# A nanobody against an Alistipes sigma-70 factor

A phenylalanine stands out on one helix of this RNA polymerase sigma-70 factor from an unclassified Alistipes, with greasy side chains nearby and an aspartate just beyond it. The target sequence may represent only one domain of the protein.

Target: MPTTRPVVERGSSFEELYTKYRAGFVSVALRYVQNRMVAEDIVSDCFVSYWENRSGTVVENIPAYVLRSVRNRCLDWLRSQINHAQAHSAIQSVEERLMRQNIATLKANMPSTIFMAEVSEIIRRELARMPERTRKVFIAHRFQDMSYAEIARLYHLSQGQVQSDIRSASRQLRAALKDYAPLVALLTLLH

Starting nanobody: QVQLVETGGGLVQAGGSLRLSCAASGSTSSIFAMGWFRQAPGKEREFVATIRRSGGNTYYADSVKGRFTISRDNGKNMVYLQMHSLKPEDTAIYYCAAITVRVGGGFSLEFYWGQGTQVTVSS

Predicted structure:
């Protein structure tokens, strides 16, 4: 479900949510922290944290929210391991490289179903942050299949200005979506 | 709202071929693109191929380039995945996906999934 209504369904018990997703989220976490106890603790902490703070947070896609928390905690843990190793010597650079590989793997292999809704939200937010002209030009070109010449005529711009706006918007979106590269390929937005 | 129904899955020998179909219904005029993802047991759902509604631009995952072809039927909101030279590694549930875009009144982009169809490639 890429988009859900803002109503958080309270008929779904915390136990049902936890039981349905716990094992999958532990599997994701384990692939990157490579320590079952750490992976299980991270996942459990993320579910508990969500539950304890649920009244102060509006969440449209609860599994995606929790998995994003799991990902962030995995990344924080890996960064902590890397920073500690860097405080010693260059001999620890092998361990540092392995921790970076785990971070890259986590970013590259995130579950696509849950993160489709997150990708949609990131795109919406980044488009809203663009200057109005840049947003309109990018949408016209990438979502409405207008040529540079057609856009230039529509908005009374030079084709160079249109090209500049497309490049700027694409750069901004690539930065915001760098952690979701496999999912971005579905959209064909940046090619 | 968009509904997607996949058909055409089944069991096939390595080196064989299958053709998957996906029918879209509902609010189909806002569909920007349709495509296919797949999920093998114990693995994450991965991108396979996509086709734009307008212009017909296509993209493929590297693992399927040259073997799979995505196409559409302009009049029927149908998308097809023709699979050739199938390998055991292609064994997965194949999901149809659709992306809708609305640009008036603020941007919105929504994703829709079918229920999936099983493809099994025996060695």

Residues are numbered sequentially along each chain, not by an antibody scheme. All structures and outcomes here were computed, and only experiments could confirm them.

The target's Phe143 was initially surrounded by residues from the binder's CDR1 and CDR3 loops. CDR2 met target Asp145, while CDR3 and the framework covered a hydrophobic patch including target Met116, Leu183, Leu186 and Leu187. The starting nanobody served as the first lead.

## 1. Val103Ile

Val103Ile, in CDR3, was predicted to be tolerated, with no real gain. Valine had rested against target Ile139, and the larger isoleucine also reached target Phe143. The extra contact apparently mattered little, and the starting design stayed.

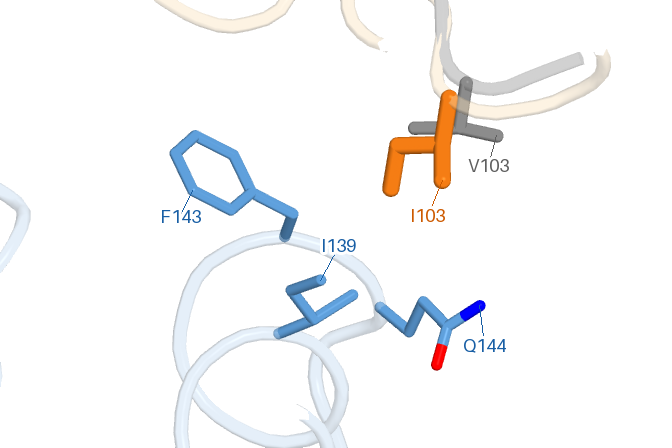
Val103Ile near target Ile139, Phe143 and Gln144, with the old side chain overlaid in gray, the new one in orange and target residues in blue. In every panel, a dashed line is a polar contact in that particular model; only those that persist from model to model count as bonds in the text.

## 2. Gly106Glu

Gly106Glu, also in CDR3, was predicted to boost binding. Glycine had made no lasting contact, whereas glutamate lay along target Arg124 and formed a salt bridge with it. Pairing these opposite charges probably explains the gain. This variant became the current lead.

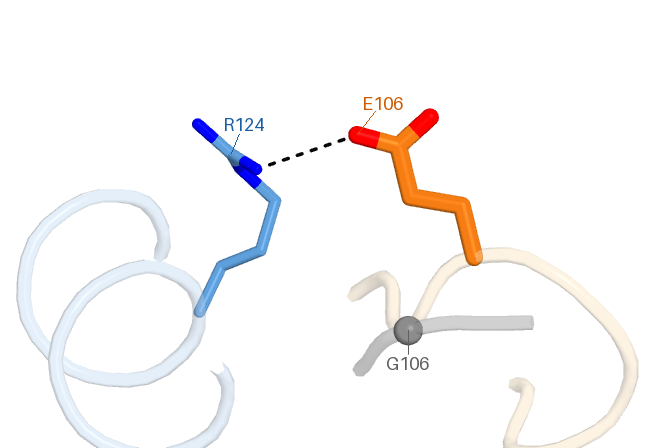
Gly106Glu beside target Arg124.

## 3. Glu106Gln and Leu109His

With Glu106Gln and Leu109His in CDR3, computed binding went down sharply. No reliable bound arrangement emerged, and both changes were dropped. Glutamine lacks the charge that had paired with target Arg124, and histidine put a polar ring where leucine had touched target Ser120 and Leu187. Either could have been responsible.

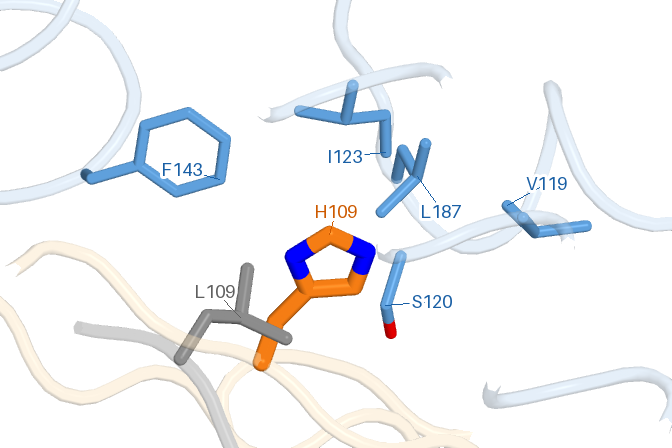
Leu109His near target Ser120, Ile123, Phe143 and Leu187.

## 4. Ile99Val and Leu109Ser

The CDR3 pair Ile99Val and Leu109Ser scored above the current lead and replaced it. Valine kept isoleucine's contacts with target Leu186 and Leu187. Serine gave up leucine's packing but preserved the backbone hydrogen bond to target Ser120. Contacts also appeared between binder Val103 and target Phe143, and between binder Phe111 and target Leu187. Smaller side chains may have let the loop settle better, though neither change was tested alone.

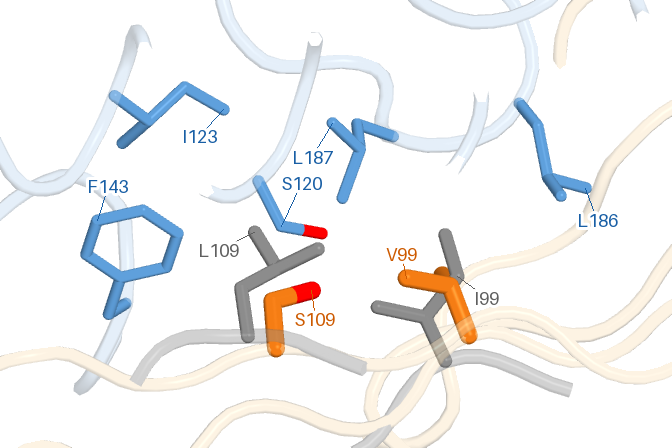
Leu109Ser and Ile99Val near target Ser120, Leu186 and Leu187.

## 5. Val103Thr

Val103Thr left computed binding about level. Threonine resembles valine in shape and kept its contacts with target Ile139 and Phe143, while turning a contact with target Gln144 into a hydrogen bond. That bond may only have repaid the cost of taking a hydroxyl away from water. The current lead stood.

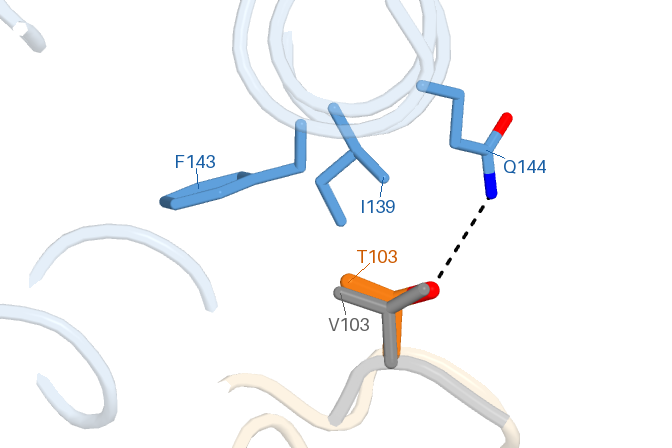
Val103Thr among target Ile139, Phe143 and Gln144.

## 6. Ser109Gly, Glu110Asp and Phe111Lys

Together, Ser109Gly, Glu110Asp and Phe111Lys in CDR3 were predicted to be severely damaging. The complex could not be modelled with confidence, and the variant was discarded. Binder Phe111 had nestled among target Met116, Val119, Leu183, Leu186 and Leu187, a poor setting for a charged lysine. That is the likeliest explanation, but glycine could also have loosened the backbone that bonded to target Ser120. Binder Glu110 had lacked a regular partner.

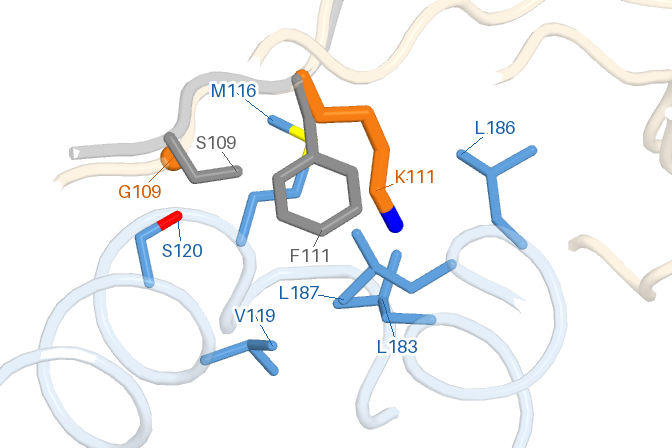
Phe111Lys and Ser109Gly, laid onto the earlier pose near target Met116, Ser120, Leu186 and Leu187.

## 7. Gly35Ser and Ser54Asp

Gly35Ser in CDR1 and Ser54Asp in CDR2 were predicted to diminish binding and were not kept. Binder Ser54 had hydrogen-bonded to target Asp145, but aspartate only grazed it, plausibly because like charges repel. Position 35 still just brushed target Leu186. The binder also shifted: its Phe47 moved from target Ala185 to Leu186, while its Thr50 and Val99 lost a hydrogen bond and a packing contact, respectively, with that leucine.

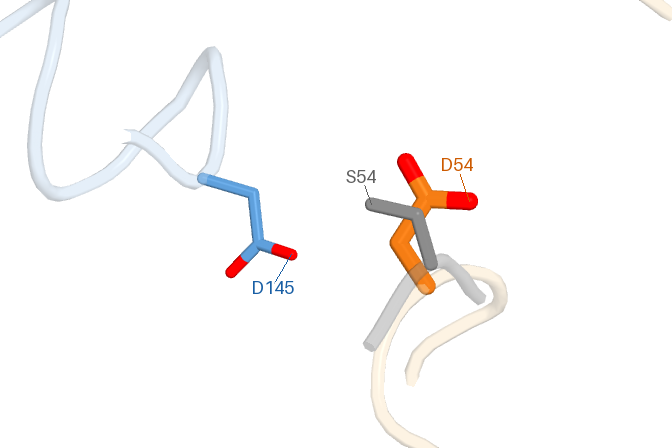
Ser54Asp beside target Asp145.

## 8. Phe32Thr, Thr50Tyr and Tyr59Trp

Combining Phe32Thr in CDR1 with Thr50Tyr and Tyr59Trp in CDR2 scored far below the current lead. No dependable pose was found, and the variant was set aside. Binder Phe32 had covered target Phe143 and Leu187, Thr50 had bonded to the backbone of target Leu186, and Tyr59 had skimmed target Ala185. Losing one ring while adding bulk elsewhere may have spoiled the fit in several places.

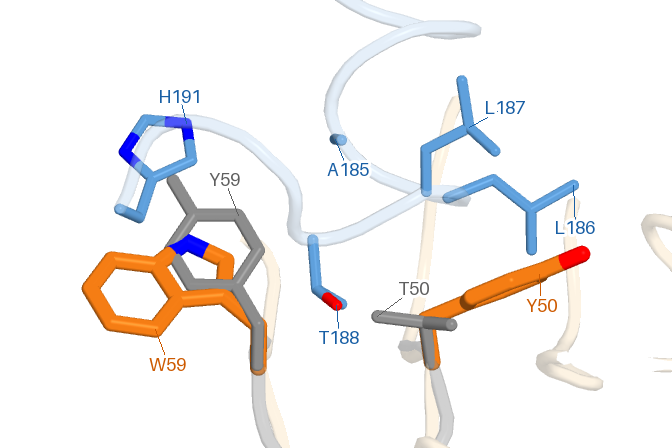
Thr50Tyr and Tyr59Trp, laid onto the earlier pose near target Ala185, Leu186, Thr188 and His191.

## 9. Gly55Thr

Gly55Thr, in CDR2, was predicted to be neutral. Threonine leaned on target Asp145 where glycine had made no steady contact, but touching a charged group without bonding to it seemingly offered little. The current lead was retained.

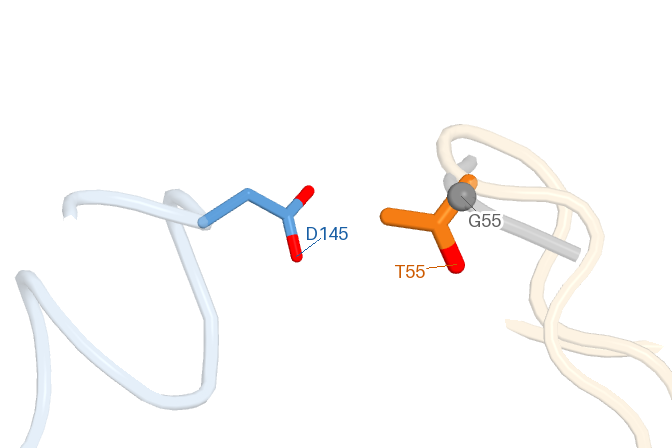
Gly55Thr beside target Asp145.

## 10. Gly35Ser, Arg52Asn and Ser54Arg

Computed binding went down when Gly35Ser was joined by Arg52Asn and Ser54Arg in CDR2. Binder Arg52 had formed a salt bridge with target Asp145 and a hydrogen bond to the backbone of target Arg142; asparagine made neither. Binder Arg54 and Arg53 now paired with Asp145, evidently without making up the deficit. As in the earlier Ser35 variant, binder Thr50 and Val99 lost interactions with target Leu186, hinting that position 35 contributed. None of the changes was kept.

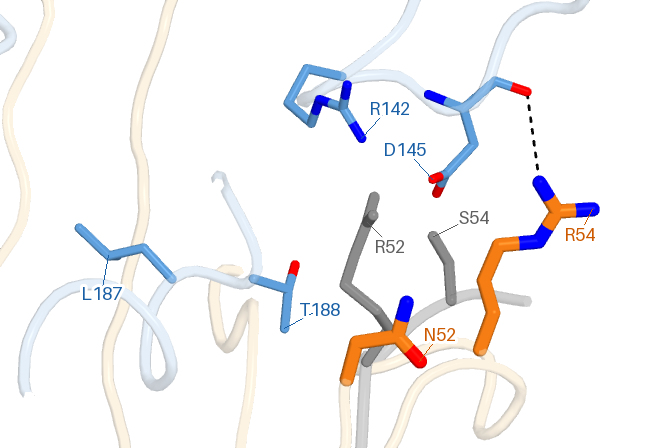
Arg52Asn and Ser54Arg near target Arg142, Asp145 and Thr188.

## 11. Arg52Lys, Gly55Thr and Val103Thr

Arg52Lys, Gly55Thr and Val103Thr were jointly predicted to be advantageous, and this variant became the current lead. Lysine preserved the bonds to target Asp145 and the Arg142 backbone, without arginine's close approach to the positive charge of Arg142. Binder Thr55 grazed Asp145, Thr103 bonded to target Gln144, and Ser109 gained another hydrogen bond to target Ser120. Both threonines had been neutral separately, so reduced repulsion at position 52 is a reasonable inference, although lysine was never tested alone.

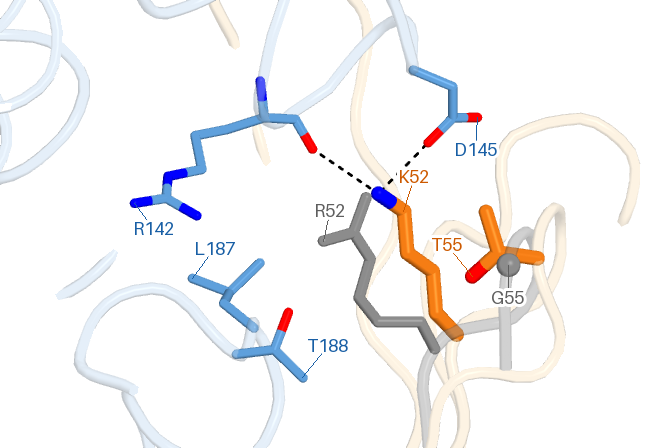
Arg52Lys and Gly55Thr near target Arg142 and Asp145.

## 12. Lys52Asn

Lys52Asn was predicted to diminish binding and was rejected. The shorter, uncharged asparagine made only glancing contact with target Asp145, losing both the salt bridge and the bond to the backbone of target Arg142. This single change suggests that position 52 benefits from reach and positive charge.

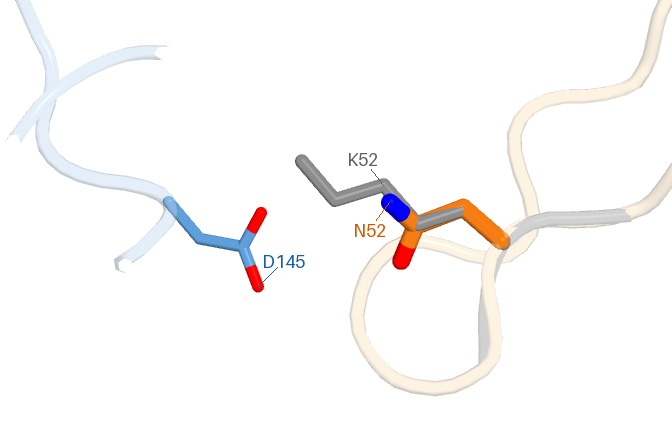
Lys52Asn beside target Asp145, with the old binder laid onto the new pose.

## 13. Phe32Pro

Phe32Pro scored far below the current lead, which stayed in place. Phenylalanine had spanned target Phe143 and Leu187, whereas proline scarcely reached Phe143. Binder Phe111 also lost touch with target Leu183. The missing ring probably mattered, though proline's rigid backbone could have distorted CDR1 as well.

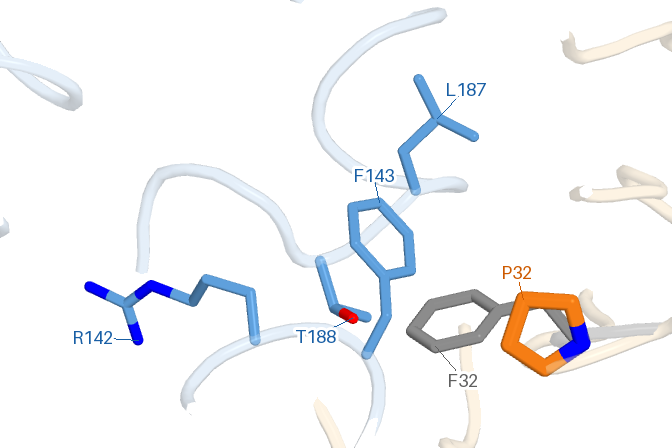
Phe32Pro near target Phe143 and Leu187.

## 14. Ser54Gly, Tyr59Ser and Phe111Tyr

The combination of Ser54Gly, Tyr59Ser and Phe111Tyr was predicted to be damaging and was not carried forward. Glycine lost the hydrogen bond to target Asp145, and serine lost tyrosine's contact with target His191. Binder Tyr111 bonded to the backbone of target Leu183 but no longer packed against that residue or Val119. The new bond apparently did not offset these scattered losses.

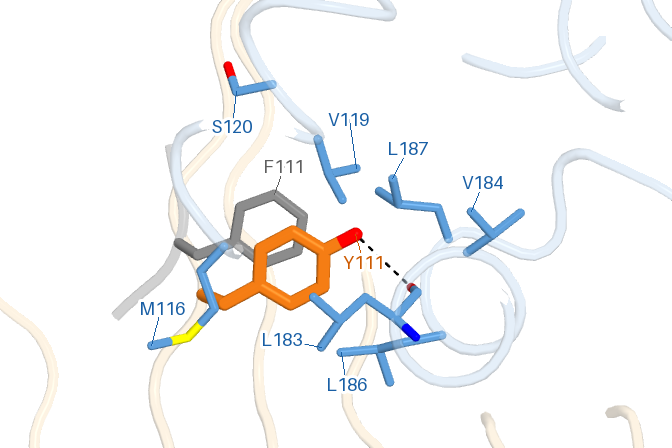
Phe111Tyr among target Met116, Val119, Leu183, Leu186 and Leu187.

## 15. Phe32Ile and Phe107Leu

Phe32Ile and Phe107Leu sent computed binding steeply down. No trustworthy pose remained, and the pair was dropped. Both binder rings had contacted target Phe143, with CDR3's Phe107 also lying among target Ile123, Leu127 and Ile139. The replacements were hydrophobic too, suggesting that ring size or shape mattered at one or both positions.

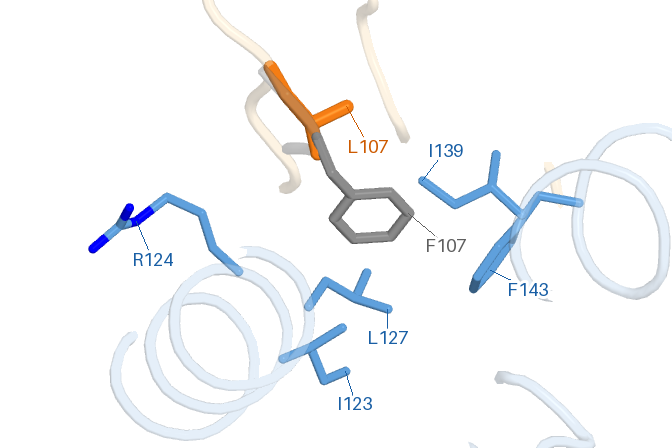
Phe107Leu, laid onto the earlier pose among target Ile123, Leu127, Ile139 and Phe143.

## 16. Thr50Lys, Val99Ser and Glu106Tyr

Thr50Lys, Val99Ser and Glu106Tyr were predicted to diminish binding greatly. The model could not place this variant with confidence, and the current lead held. Lysine and serine brought charge and polarity to positions that had rested on target Leu186, while tyrosine removed the charge facing target Arg124. Their separate effects could not be distinguished.

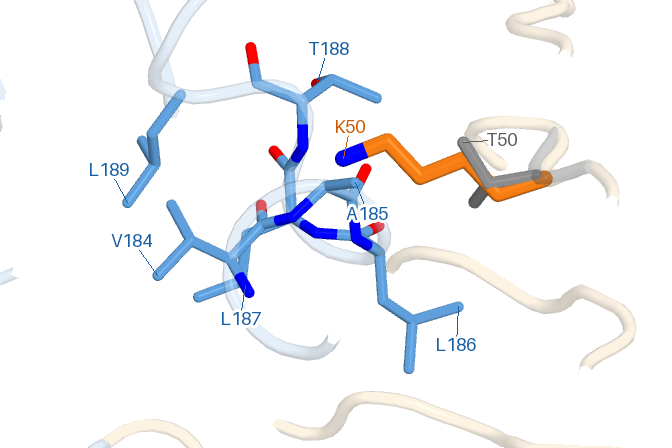
Thr50Lys, laid onto the earlier pose near target Ala185, Leu186 and Leu187.

## 17. Gly35Trp, Val99Leu and Phe111Trp

A variant carrying Gly35Trp, Val99Leu and Phe111Trp scored below the current lead and was passed over. Binder Trp35 gained packing against target Ala185 and Leu186, but Leu99 only brushed Leu186. Binder Trp111 bonded to target Ser120 and the Met116 backbone while leaving the leucine patch. The pose shifted, separating binder Phe32 from target Leu187 and binder Phe37 from target Pro182 and Leu186. The added bulk may have pried the surfaces apart.

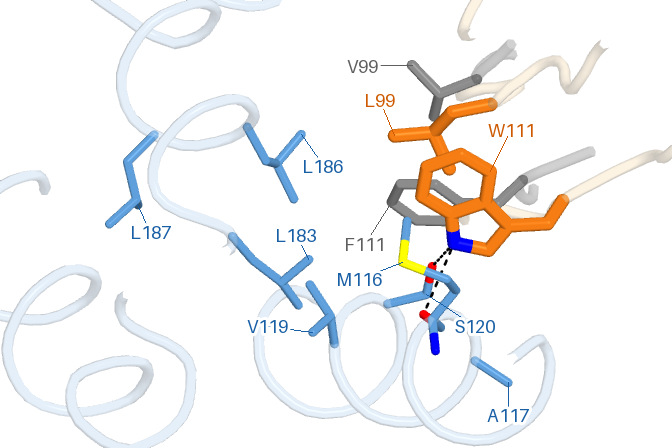
Phe111Trp and Val99Leu near target Met116, Ser120, Leu186 and Leu187.

## 18. Thr103Val, Glu106Asp and Ser109Leu

With Thr103Val, Glu106Asp and Ser109Leu, computed binding went down, and the changes were not adopted. Aspartate kept the negative charge but lost target Arg124, probably because it is shorter. Valine and leucine regained packing at the cost of hydrogen bonds to target Gln144 and Ser120, though the backbone bond to Ser120 survived. Binder Val99 also slipped off target Leu186. The lost salt bridge is a plausible cause, but it was not isolated.

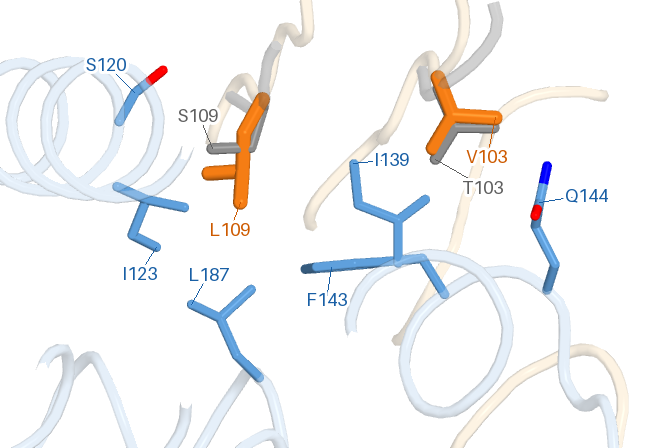
Thr103Val and Ser109Leu near target Ser120, Phe143, Gln144 and Leu187.

## What this target wants from a binder

Variant 11 was the best overall, carrying Arg52Lys, Gly55Thr, Ile99Val, Val103Thr, Gly106Glu and Leu109Ser. It scored far above the start, although its predicted interface was only moderately confident.

Final nanobody: QVQLVETGGGLVQAGGSLRLSCAASGSTSSIFAMGWFRQAPGKEREFVATIKRSTGNTYYADSVKGRFTISRDNGKNMVYLQMHSLKPEDTAIYYCAAVTVRTGGEFSSEFYWGQGTQVTVSS

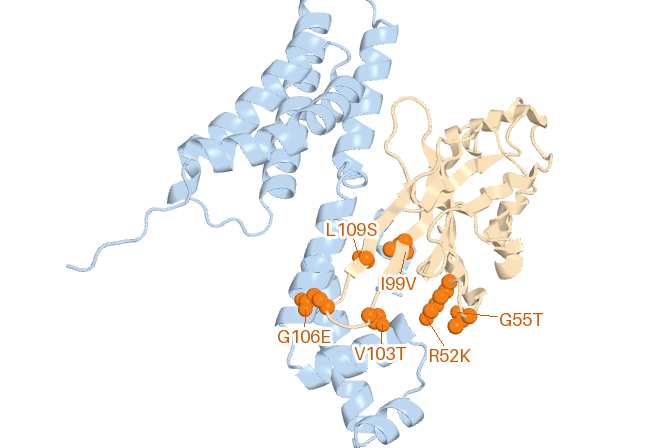
The final complex, with the target pale blue, the binder pale orange and the changed side chains as orange spheres.

The predictions favor phenylalanines at binder positions 32 and 107 around target Phe143, and at 111 against target Met116 and the leucine patch. The evidence is most direct for position 32, since the other two were only changed in combinations. Compact binder residues Gly35, Thr50 and Val99 appear to suit target Leu186. Framework residues Phe37, Phe47 and Trp113 extend this hydrophobic surface, but were never varied.

Around that core, the predictions favor long, complementary charges: binder Glu106 for target Arg124, and binder Lys52 for target Asp145. Serines at binder positions 54 and 109 supply hydrogen bonds to target Asp145 and Ser120, while positions 55 and 103 tolerated modest changes.

The computed results argue against removing the central rings, shortening or neutralizing the salt-bridge partners, placing an acid beside target Asp145, and pushing charge or extra bulk into the leucine patch.